# Reading an antibody interface with a DUF2218 protein

The starting design is an antibody Fv set against the helices and a neighboring loop of a DUF2218 domain-containing protein from Stappiaceae.

Target sequence, possibly one domain of the protein: MLCETATVPTTSASKYLQQLCKHFAHKVSVQWDAEKGEVDFPYGDCRIDATDTGLTFSCKAEDASNLSQMKEVIEDHLKRFAWREDLKFSWTQMA

Starting design: VH: EVQLQQSGAELVRPGSSVKISCKGSGYNFRLYVVNWVKQRPGQGLEWIGQIDMYDGEINYNGKFKGKATLTADKSSSTAYMQLSSLTSEDSAVYFCASGPVFLDDRIKFWGQGTSVTVSS VL: DIVLTQSPASLTVSLGQRATISCRASESLSLYYSDYAHWYQQKPGQPPKLLIYRASDLQSGIPARFSGSGSRTDFTLTINPVEADDVATYYCQQSLELPWTFGGGTKLEIK

Predicted complex (target, then binder):
């Protein structure tokens, strides 16, 4: 299993978390509330945490191709929902 | 690297049918939406329809309903398009073209094309 | 069906100059704050290749001299500077509404 974590500074973290989870729930299994989300992507598992300072994405996948695809999906959709902001992802490989 | 490999060129008689295959490699093809696109010689591109390999949903351009039938074999990572009741109007290059689920609002990957020639 | 009208049908430019290709949609391609217009390059004997998606986003691996702009019904592909490798036909495409439709294409030539 490959793991990466990203942080995204924003004051609207809970709003974006809920928008993302509601959208993904159309096609995949998702559980969420205002502070936490768990998305069962076809590419792997993603946990989303929202605080007053930002979002944290914790992604796990079987291989680098799946992990890369999952990261691309997350970034692409957050960009669409967070159209008023220029959000920055900081991905870190987990040891 | 994601690749779509299509079956070879077809020379067929009017009134017959042809089945074109599109085999995906370098990724889990069950995570993709496969589109089919027609291009007649010297002309533009026409979208025929799509099959979602993940949930099985199929959508057709109404112009091609009854002409094209989309199917898939998820275990072999292969999508198929059957064209029936062929006429000279069906002579074209046919592309399979795909994008990953959730990134399928554009067509990221394209097969090499399959030439179909209908002659009497 | 949403009709996409490209202009010009063909375009001849000098190496190093700017090429500009227009795509006009019969209906707005906007949903929320995204525009579902995409640009493809096609060379003879080859499949199309995605250049720009959602009006202005550059596809990975595509040189920055390709750019897209516009919104709603009016979209522009810009190639600046034009290089010899850019000789091709360019298509716009919409993915807002089924059936998906393509523009008629614009042939780019170098003089």
């Amino acid at each position: 299993m490959l793991c990466e974590t990203a942080t995204v500074p924003t004051t609207s973290a809970s709003k974006y978390l809920q928008q993302l989870c509601k959208h993904f729930a159309h096609k995949v299994s998702v559980q969420w509330d205002a502070e936490k989300g768990e998305v069962d992507f076809p590419y792997g598992d993603c946990r989303i945490d929202a605080t007053d300072t930002g979002l944290t994405f914790s992604c796990k996948a079987e291989d680098a191709s799946n992990l890369s695809q999952m990261k691309e999906v997350i970034e692409d959709h957050l960009k669409r929902f967070a159209w008023r902001e220029d959000l920055k992802f900081s991905w870190t490989q987990m040891a | 690297e994601v690749q779509l490999q299509q079956s070879g060129a077809e020379l067929v008689r009017p009134g017959s049918s042809v089945k074109i295959s599109c085999k995906g490699s370098g990724y889990n093809f069950r995570l993709y939406v496969v589109n089919w696109v027609k291009q007649r010689p010297g002309q533009g591109l026409e979208w025929i329809g799509q099959i979602d390999m993940y949930d099985g949903e199929i959508n057709y351009n109404g112009k091609f309903k009854g002409k094209a039938t989309l199917t898939a074999d998820k275990s072999s990572s292969t999508a198929y398009m059957q064209l029936s009741s062929l006429t000279s109007e069906d002579s074209a290059v046919y592309f399979c073209a795909s994008g990953p689920v959730f990134l399928d609002d554009r067509i990221k990957f394209w097969g090499q094309g399959t030439s179909v020639t209908v002659s009497s | 069906d949403i009709v996409l009208t490209q202009s010009p049908a063909s375009l001849t430019v000098s190496l190093g100059q700017r090429a500009t290709i227009s795509c006009r949609a019969s209906e707005s391609l906007s949903l929320y704050y995204s525009d579902y217009a995409h640009w493809y390059q096609q060379k003879p004997g080859q499949p199309p290749k995605l250049l720009i998606y959602r009006a202005s986003d550059l596809q990975s691996g595509i040189p920055a001299r390709f750019s897209g702009s516009g919104s709603r019904t009016d979209f522009t592909l810009t190639i600046n500077p034009v290089e010899a490798d850019d000789v091709a036909t360019y298509y716009c495409q919409q993915s807002l509404e089924l059936p998906w439709t393509f523009g008629g294409g614009t042939k780019l030539e170098i003089k």

Numbering runs sequentially along each chain, and residues without a chain label belong to the target. In CDR-H3, heavy-chain Phe102 sits among Phe24, Lys27, Val28, Phe41, Pro42 and Val73, while heavy-chain Leu103 lies along Glu72, Val73 and Asp76. Heavy-chain Asp52 and Asp55 form salt bridges with Lys27, and other charged side chains pair with Glu72, Asp76 and Arg80. Light-chain Tyr33 rests on Trp83.

All structures and effects on binding described here come from computation, not experiment. Each mutant is compared with the reference, the best design up to that point.

## The Trp83 loop and Asp76

What does light-chain Y33D/D57Y do?

Prediction: The pair is computed to be unfavorable. Light-chain Asp33 still touches Trp83, and light-chain Tyr32 joins it, but a small carboxylate is probably a poor substitute for a ring against an indole. Light-chain position 57 has no steady contact either way. Elsewhere, heavy-chain Tyr32 loses its hydrogen bond to Gln69, and light-chain Arg54 stops packing against Arg80.

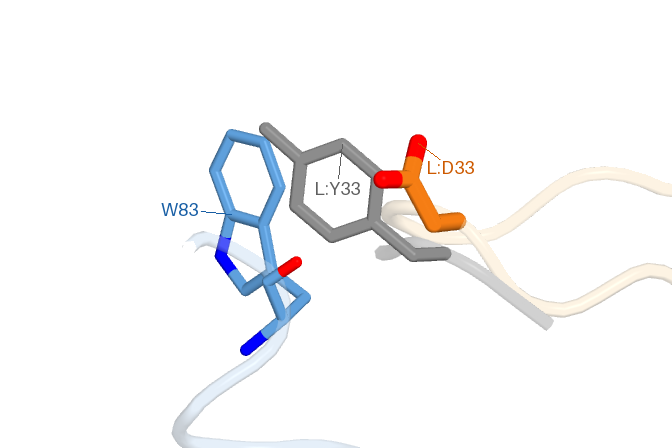
Light-chain Y33D by Trp83, the old binder overlaid on the new pose, with the old side chain gray, the new one orange and target residues blue. In every panel, a dashed line is a polar contact in that particular model; only those that persist from model to model count as bonds in the text.

How does heavy-chain G26F/R106N fare?

Prediction: It is computed to be strongly unfavorable, and no reliable binding pose emerges. Heavy-chain Arg106 had a salt bridge with Asp76, which neutral asparagine cannot reproduce. Heavy-chain Gly26 had no steady contact, but replacing glycine may strain its loop, so either edit could be responsible.

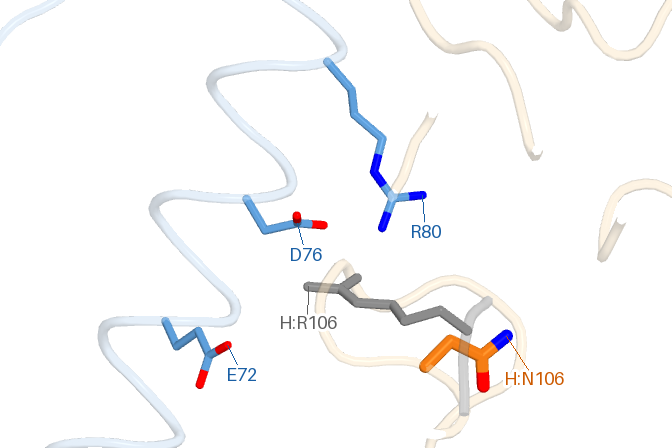
Heavy-chain R106N overlaid on the earlier pose, with Glu72, Asp76 and Arg80.

## Around the Tyr43 loop and Asn66

What follows from heavy-chain V101I with light-chain S34A?

Prediction: This mutant is computed to be favorable and becomes the reference. Heavy-chain Ile101 lies against Lys27 as valine did, and its extra carbon may cover the lysine's aliphatic stem better. Yet its backbone hydrogen bond to Tyr43 disappears, as does that between heavy-chain Tyr32 and Gln69, and light-chain position 34 no longer grazes Arg80. The contacts do not explain the gain.

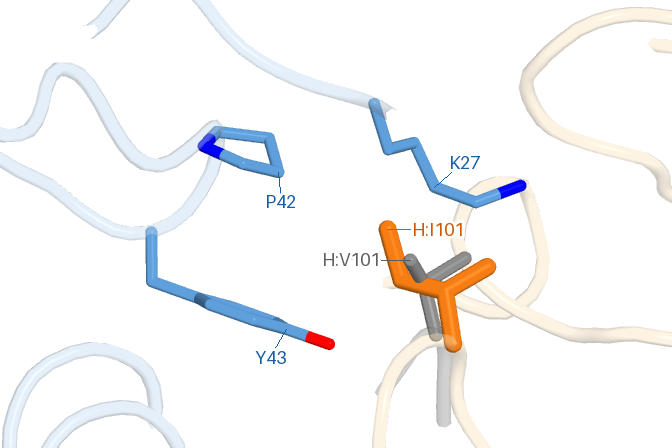
Heavy-chain V101I with Lys27, Pro42 and Tyr43.

What happens with heavy-chain Y27K/D105E?

Prediction: The change is computed to be unfavorable. In the reference, heavy-chain Tyr27 packs against Ser65 and Asn66 and hydrogen-bonds to the latter; lysine trades this for a salt bridge with Asp63. Heavy-chain Glu105 keeps the bridge to Arg80, but its longer reach brings negative charge near Asp76. Lost packing and added repulsion may outweigh the new ion pair.

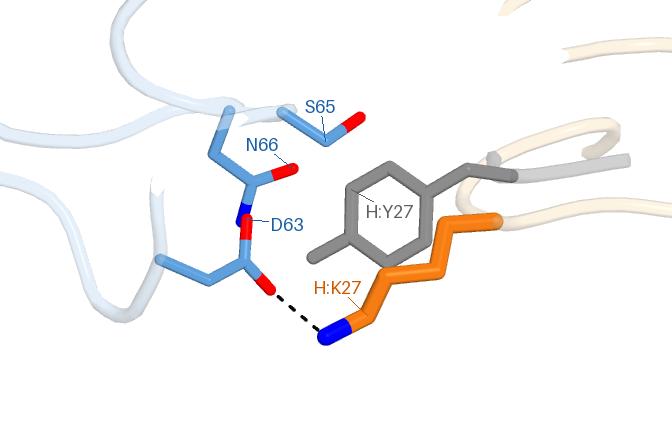
Heavy-chain Y27K with Asp63, Ser65 and Asn66.

## The helix from Gln69 to Arg80

Where does heavy-chain P100G with light-chain Y36R/R54Y lead?

Prediction: A large unfavorable effect is computed, with no dependable pose. Heavy-chain Pro100 had rested on Gln69, and glycine could loosen CDR-H3. Tyrosine cannot replace the salt bridge from light-chain Arg54 to Asp76, while arginine at light-chain position 36 puts positive charge where tyrosine had grazed Arg80.

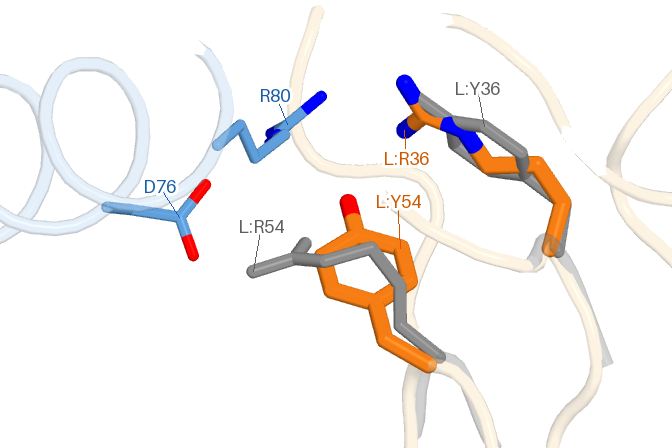
Light-chain R54Y/Y36R overlaid on the earlier pose, with Asp76 and Arg80.

What about heavy-chain K108R with light-chain Y32D?

Prediction: The combination is computed to be favorable, making it the new reference. Heavy-chain Arg108 preserves the salt bridge with Glu72, and its guanidinium offers more ways to engage a carboxylate than lysine does. Light-chain Asp32 brushes Arg80 and Trp83, where tyrosine had no steady contact. An acid near Arg80 may help, though neither edit is isolated.

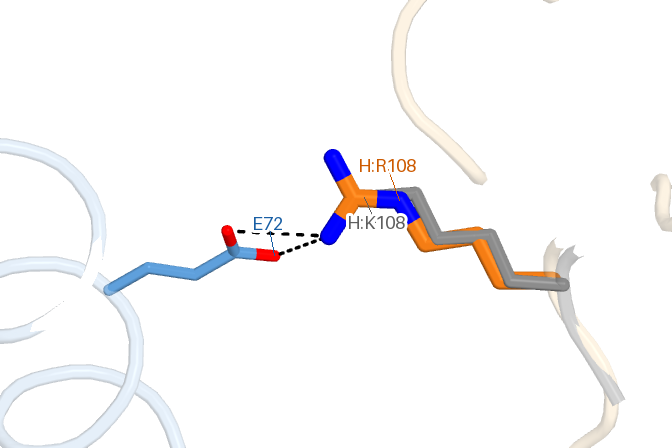
Heavy-chain K108R with Glu72.

How does the interface respond to heavy-chain L103F with light-chain Y33K?

Prediction: These edits are computed to be highly unfavorable. Heavy-chain Phe103 meets Glu72, Val73 and Asp76 just as leucine did, and light-chain Lys33 still touches Trp83. However, heavy-chain Phe102 leaves Val28 for Pro42 and Tyr43, and heavy-chain Tyr54 loses Pro42. The bulkier ring may be displacing its neighbor.

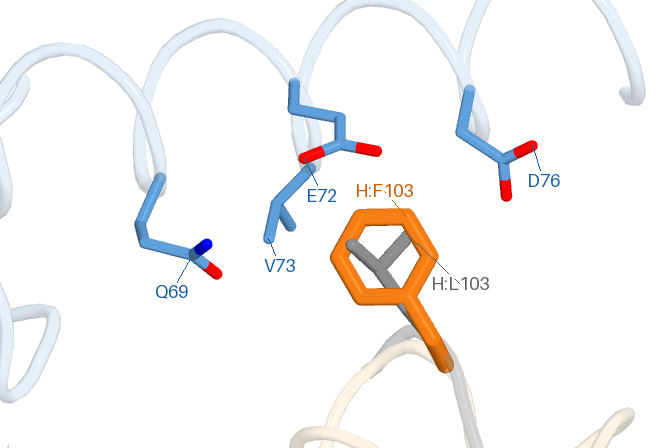
Heavy-chain L103F with Gln69, Glu72, Val73 and Asp76.

And if the edits are heavy-chain L103F/R108D?

Prediction: This too is computed to be strongly unfavorable. Heavy-chain Asp108 gives up the bridge to Glu72, as expected of an acid facing an acid, and heavy-chain Arg106 loses Asp76. Heavy-chain Phe103 keeps leucine's partners, but heavy-chain Phe102 again picks up Pro42 and Tyr43. The recurring shift suggests that leucine fits better at heavy-chain position 103.

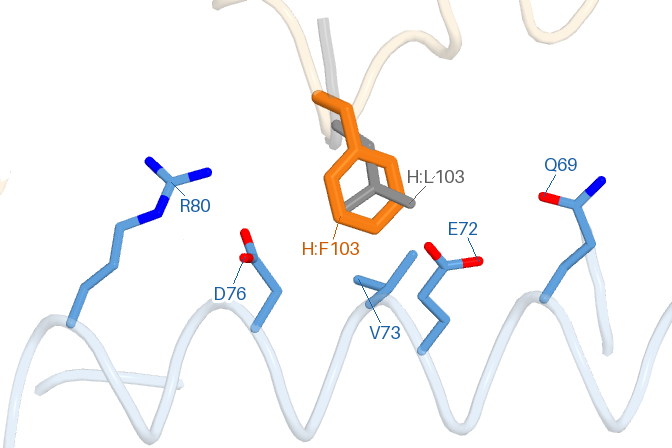
Heavy-chain L103F with Gln69, Glu72, Val73, Asp76 and Arg80.

## The Phe24–Phe41 pocket and its Lys27 rim

What comes of heavy-chain L31T/F102I?

Prediction: The mutant is computed to be very unfavorable and yields no trustworthy pose. Heavy-chain Leu31 had covered Pro42 and Tyr43, a surface less suited to small, polar threonine. Isoleucine at heavy-chain position 102 remains hydrophobic, but branches next to the backbone and may fit the pocket poorly.

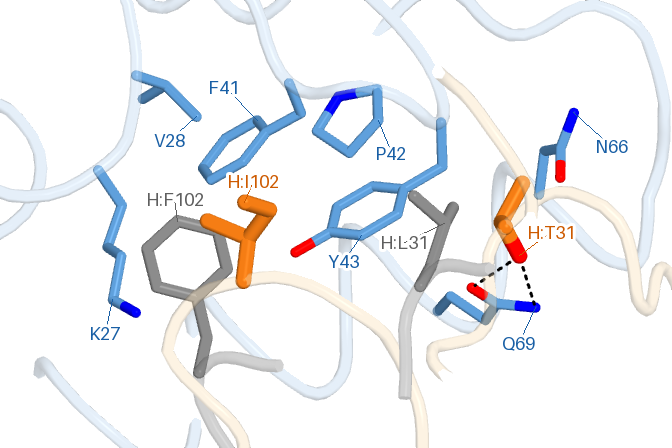
Heavy-chain F102I/L31T with Lys27, Val28, Phe41, Pro42 and Tyr43.

How does heavy-chain D52N/F102L/R106Y compare?

Prediction: An unfavorable effect is computed. Heavy-chain Leu102 stays against Lys27, Phe41 and Val73 but lets go of Phe24 and Val28. Heavy-chain Asn52 and Tyr106 make no steady contact, forfeiting bridges to Lys27 and Asp76. Heavy-chain Asp55 and Asp105 also lose their bridges, so weakened charge pairing could explain the result whatever leucine contributes.

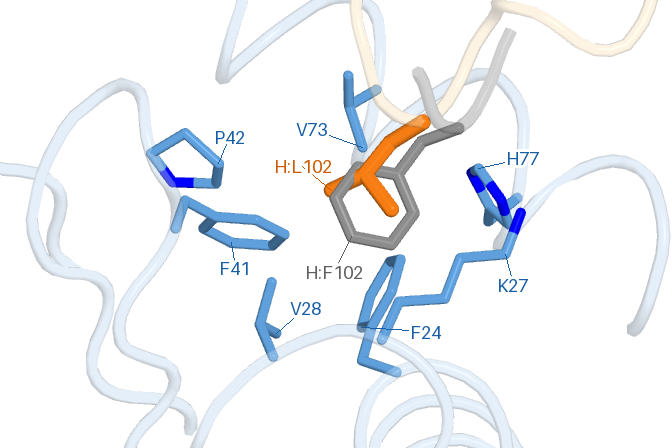
Heavy-chain F102L with Phe24, Lys27, Val28, Phe41 and Val73.

What is the effect of heavy-chain N28Y/F102Y/R108Y?

Prediction: Together they are computed to be strongly unfavorable, leaving the pose uncertain. Heavy-chain Tyr102 would bring a hydroxyl into largely nonpolar surroundings, and heavy-chain Tyr108 lacks the charge that paired with Glu72. Heavy-chain Asn28 had no steady contact to lose.

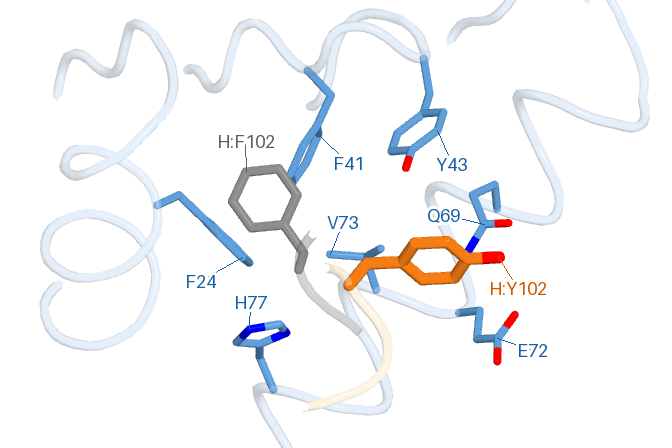
Heavy-chain F102Y overlaid on the earlier pose, with Phe24, Phe41, Val73 and His77.

What does heavy-chain F102K with light-chain D57E bring?

Prediction: The outcome is computed to be highly unfavorable, without a credible pose. Lysine would place a charge among Phe24, Phe41 and Val73, close to the already positive Lys27, which seems the likelier cause. Light-chain Asp57 bridges to Lys79 in the reference, and glutamate at least retains that charge.

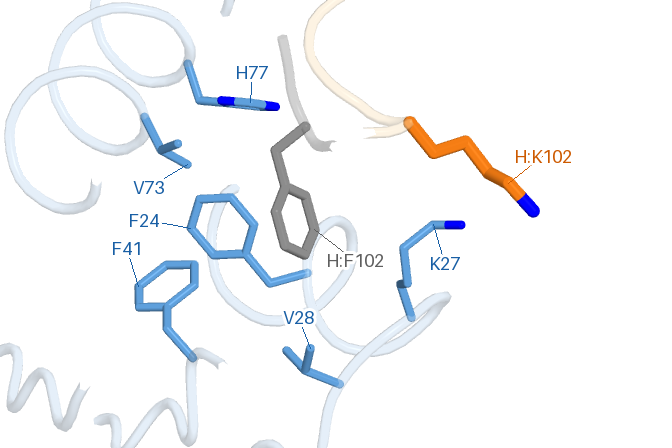
Heavy-chain F102K overlaid on the earlier pose, with Phe24, Lys27, Phe41 and Val73.

How does heavy-chain D52S/Y54K with light-chain D57G turn out?

Prediction: It is computed to be very unfavorable. Heavy-chain Ser52 and Asp55 fail to pair with Lys27, and light-chain Gly57 loses Lys79. Heavy-chain Lys54 hydrogen-bonds to the backbone of Lys27, replacing tyrosine's packing against Lys27 and Pro42. Heavy-chain Asn28 and Ile101 gain contact with Pro42, apparently too little to compensate for making an acidic patch more positive opposite a lysine.

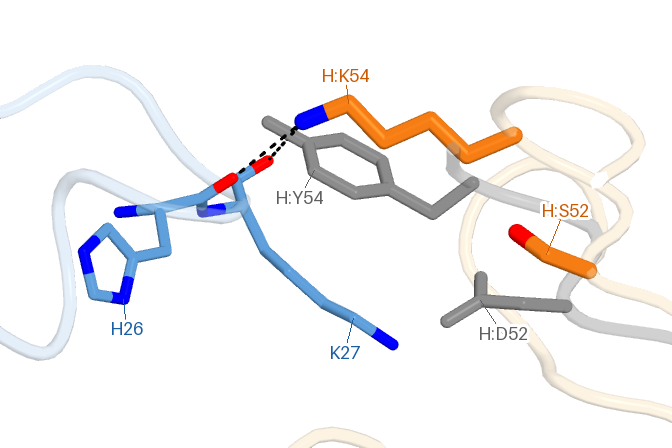
Heavy-chain Y54K/D52S with His26 and Lys27, the old binder overlaid on the new pose.

What changes with heavy-chain D52Q/P100I?

Prediction: The computed effect is large and unfavorable. Heavy-chain Gln52 exchanges the salt bridge with Lys27 for a hydrogen bond, and heavy-chain Tyr54 slips off that lysine. Heavy-chain Ile100 still meets Gln69 but lacks proline's backbone constraint. These modest contact changes do not fully explain the size of the loss, which may also involve loop shape.

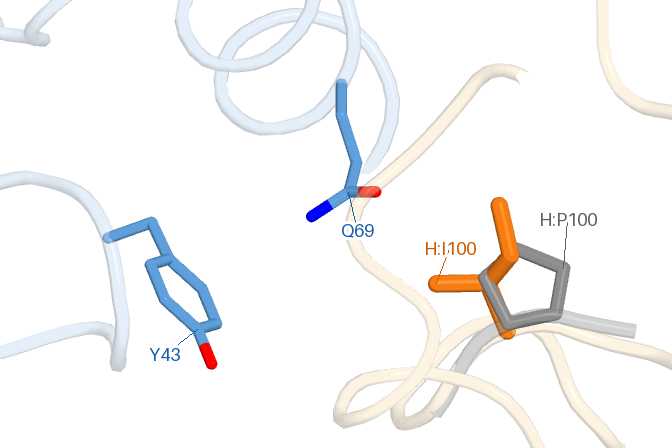
Heavy-chain P100I with Tyr43 and Gln69.

Where does heavy-chain L31F/F102V leave the design?

Prediction: This pair is computed to be strongly unfavorable, and the pose cannot be placed reliably. Valine at heavy-chain position 102 is probably too short to span the pocket from Phe24 to Val73. Heavy-chain Phe31 may also crowd Pro42 and Tyr43, where leucine had sat.

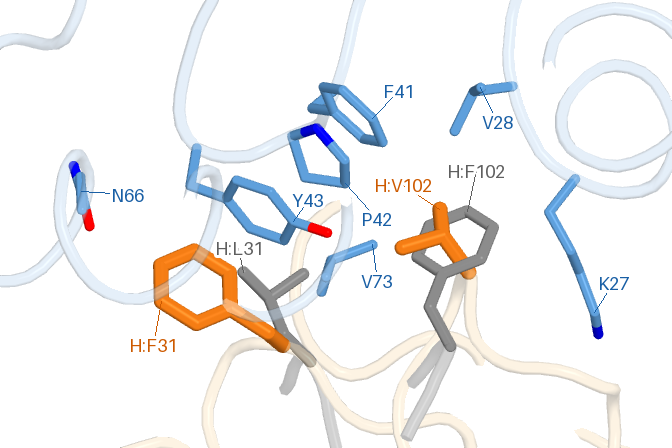
Heavy-chain F102V/L31F with Lys27, Val28, Phe41, Pro42, Tyr43 and Val73.

What results from heavy-chain F102L/I107L with light-chain L31K?

Prediction: The mutant is computed to be favorable and replaces the reference. Heavy-chain Leu102 reaches Phe24, Lys27, Phe41 and Val73, though not Val28, and heavy-chain Ile101 gains Pro42. Heavy-chain Arg106 is no longer near the like charge of Arg80, although heavy-chain Asp105 loses its bridge there and heavy-chain Tyr54 leaves Lys27. The other edited positions have no steady contact before or after, so any effect is presumably indirect. Unlike the earlier F102L mutant, this one retains heavy-chain Asp52 and Arg106, which may explain the difference.

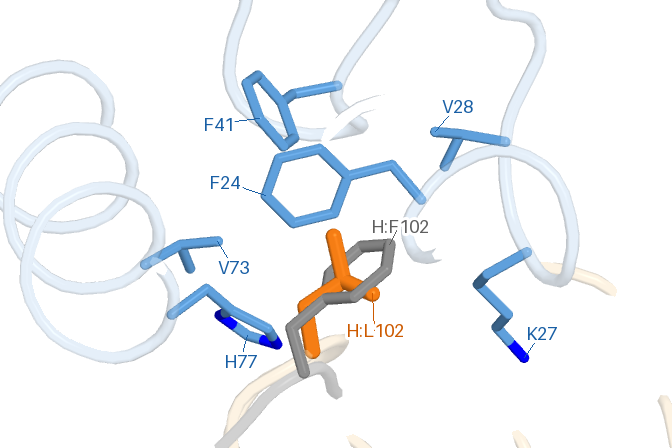
Heavy-chain F102L with Phe24, Lys27, Val28, Phe41, Val73 and His77.

## The whole interface

This last reference is the best design overall, carrying heavy-chain V101I/F102L/I107L/K108R and light-chain L31K/Y32D/S34A. It is computed to be far more favorable than the start, with a confidently modelled interface.

Final design: VH: EVQLQQSGAELVRPGSSVKISCKGSGYNFRLYVVNWVKQRPGQGLEWIGQIDMYDGEINYNGKFKGKATLTADKSSSTAYMQLSSLTSEDSAVYFCASGPILLDDRLRFWGQGTSVTVSS VL: DIVLTQSPASLTVSLGQRATISCRASESLSKDYADYAHWYQQKPGQPPKLLIYRASDLQSGIPARFSGSGSRTDFTLTINPVEADDVATYYCQQSLELPWTFGGGTKLEIK

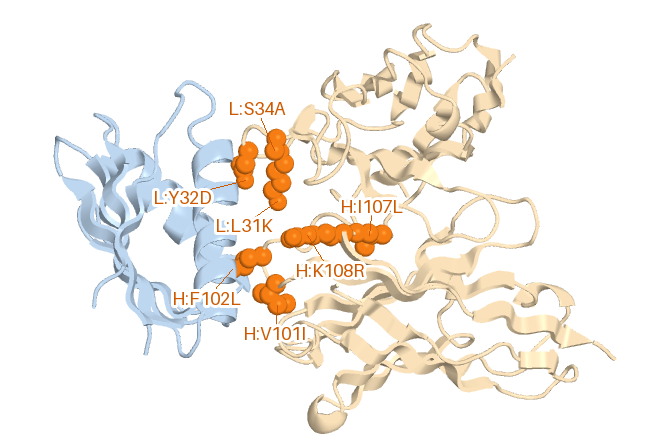
The final complex, with the target pale blue, the binder pale orange and side chains that differ from the start as orange spheres.

Because edits always come in groups, single-position preferences remain inferences. At the center, the predictions favor leucine or phenylalanine at heavy-chain position 102 for the pocket of Phe24, Phe41 and Val73. Around it they favor heavy-chain Ile101 against Lys27 and Pro42, heavy-chain Leu103 and Pro100 along the helix, and heavy-chain Leu31 and Tyr54 on the Pro42 loop. Light-chain Tyr33 suits Trp83.

They also favor complementary charges: heavy-chain Asp52 and Asp55 for Lys27, heavy-chain Arg108 for Glu72, and heavy-chain Arg106 with light-chain Arg54 for Asp76.

The predictions argue against neutralizing or reversing those charges, enlarging heavy-chain Leu103 to phenylalanine, replacing heavy-chain Pro100, or putting a beta-branched, hydroxyl-bearing or charged side chain into the central pocket.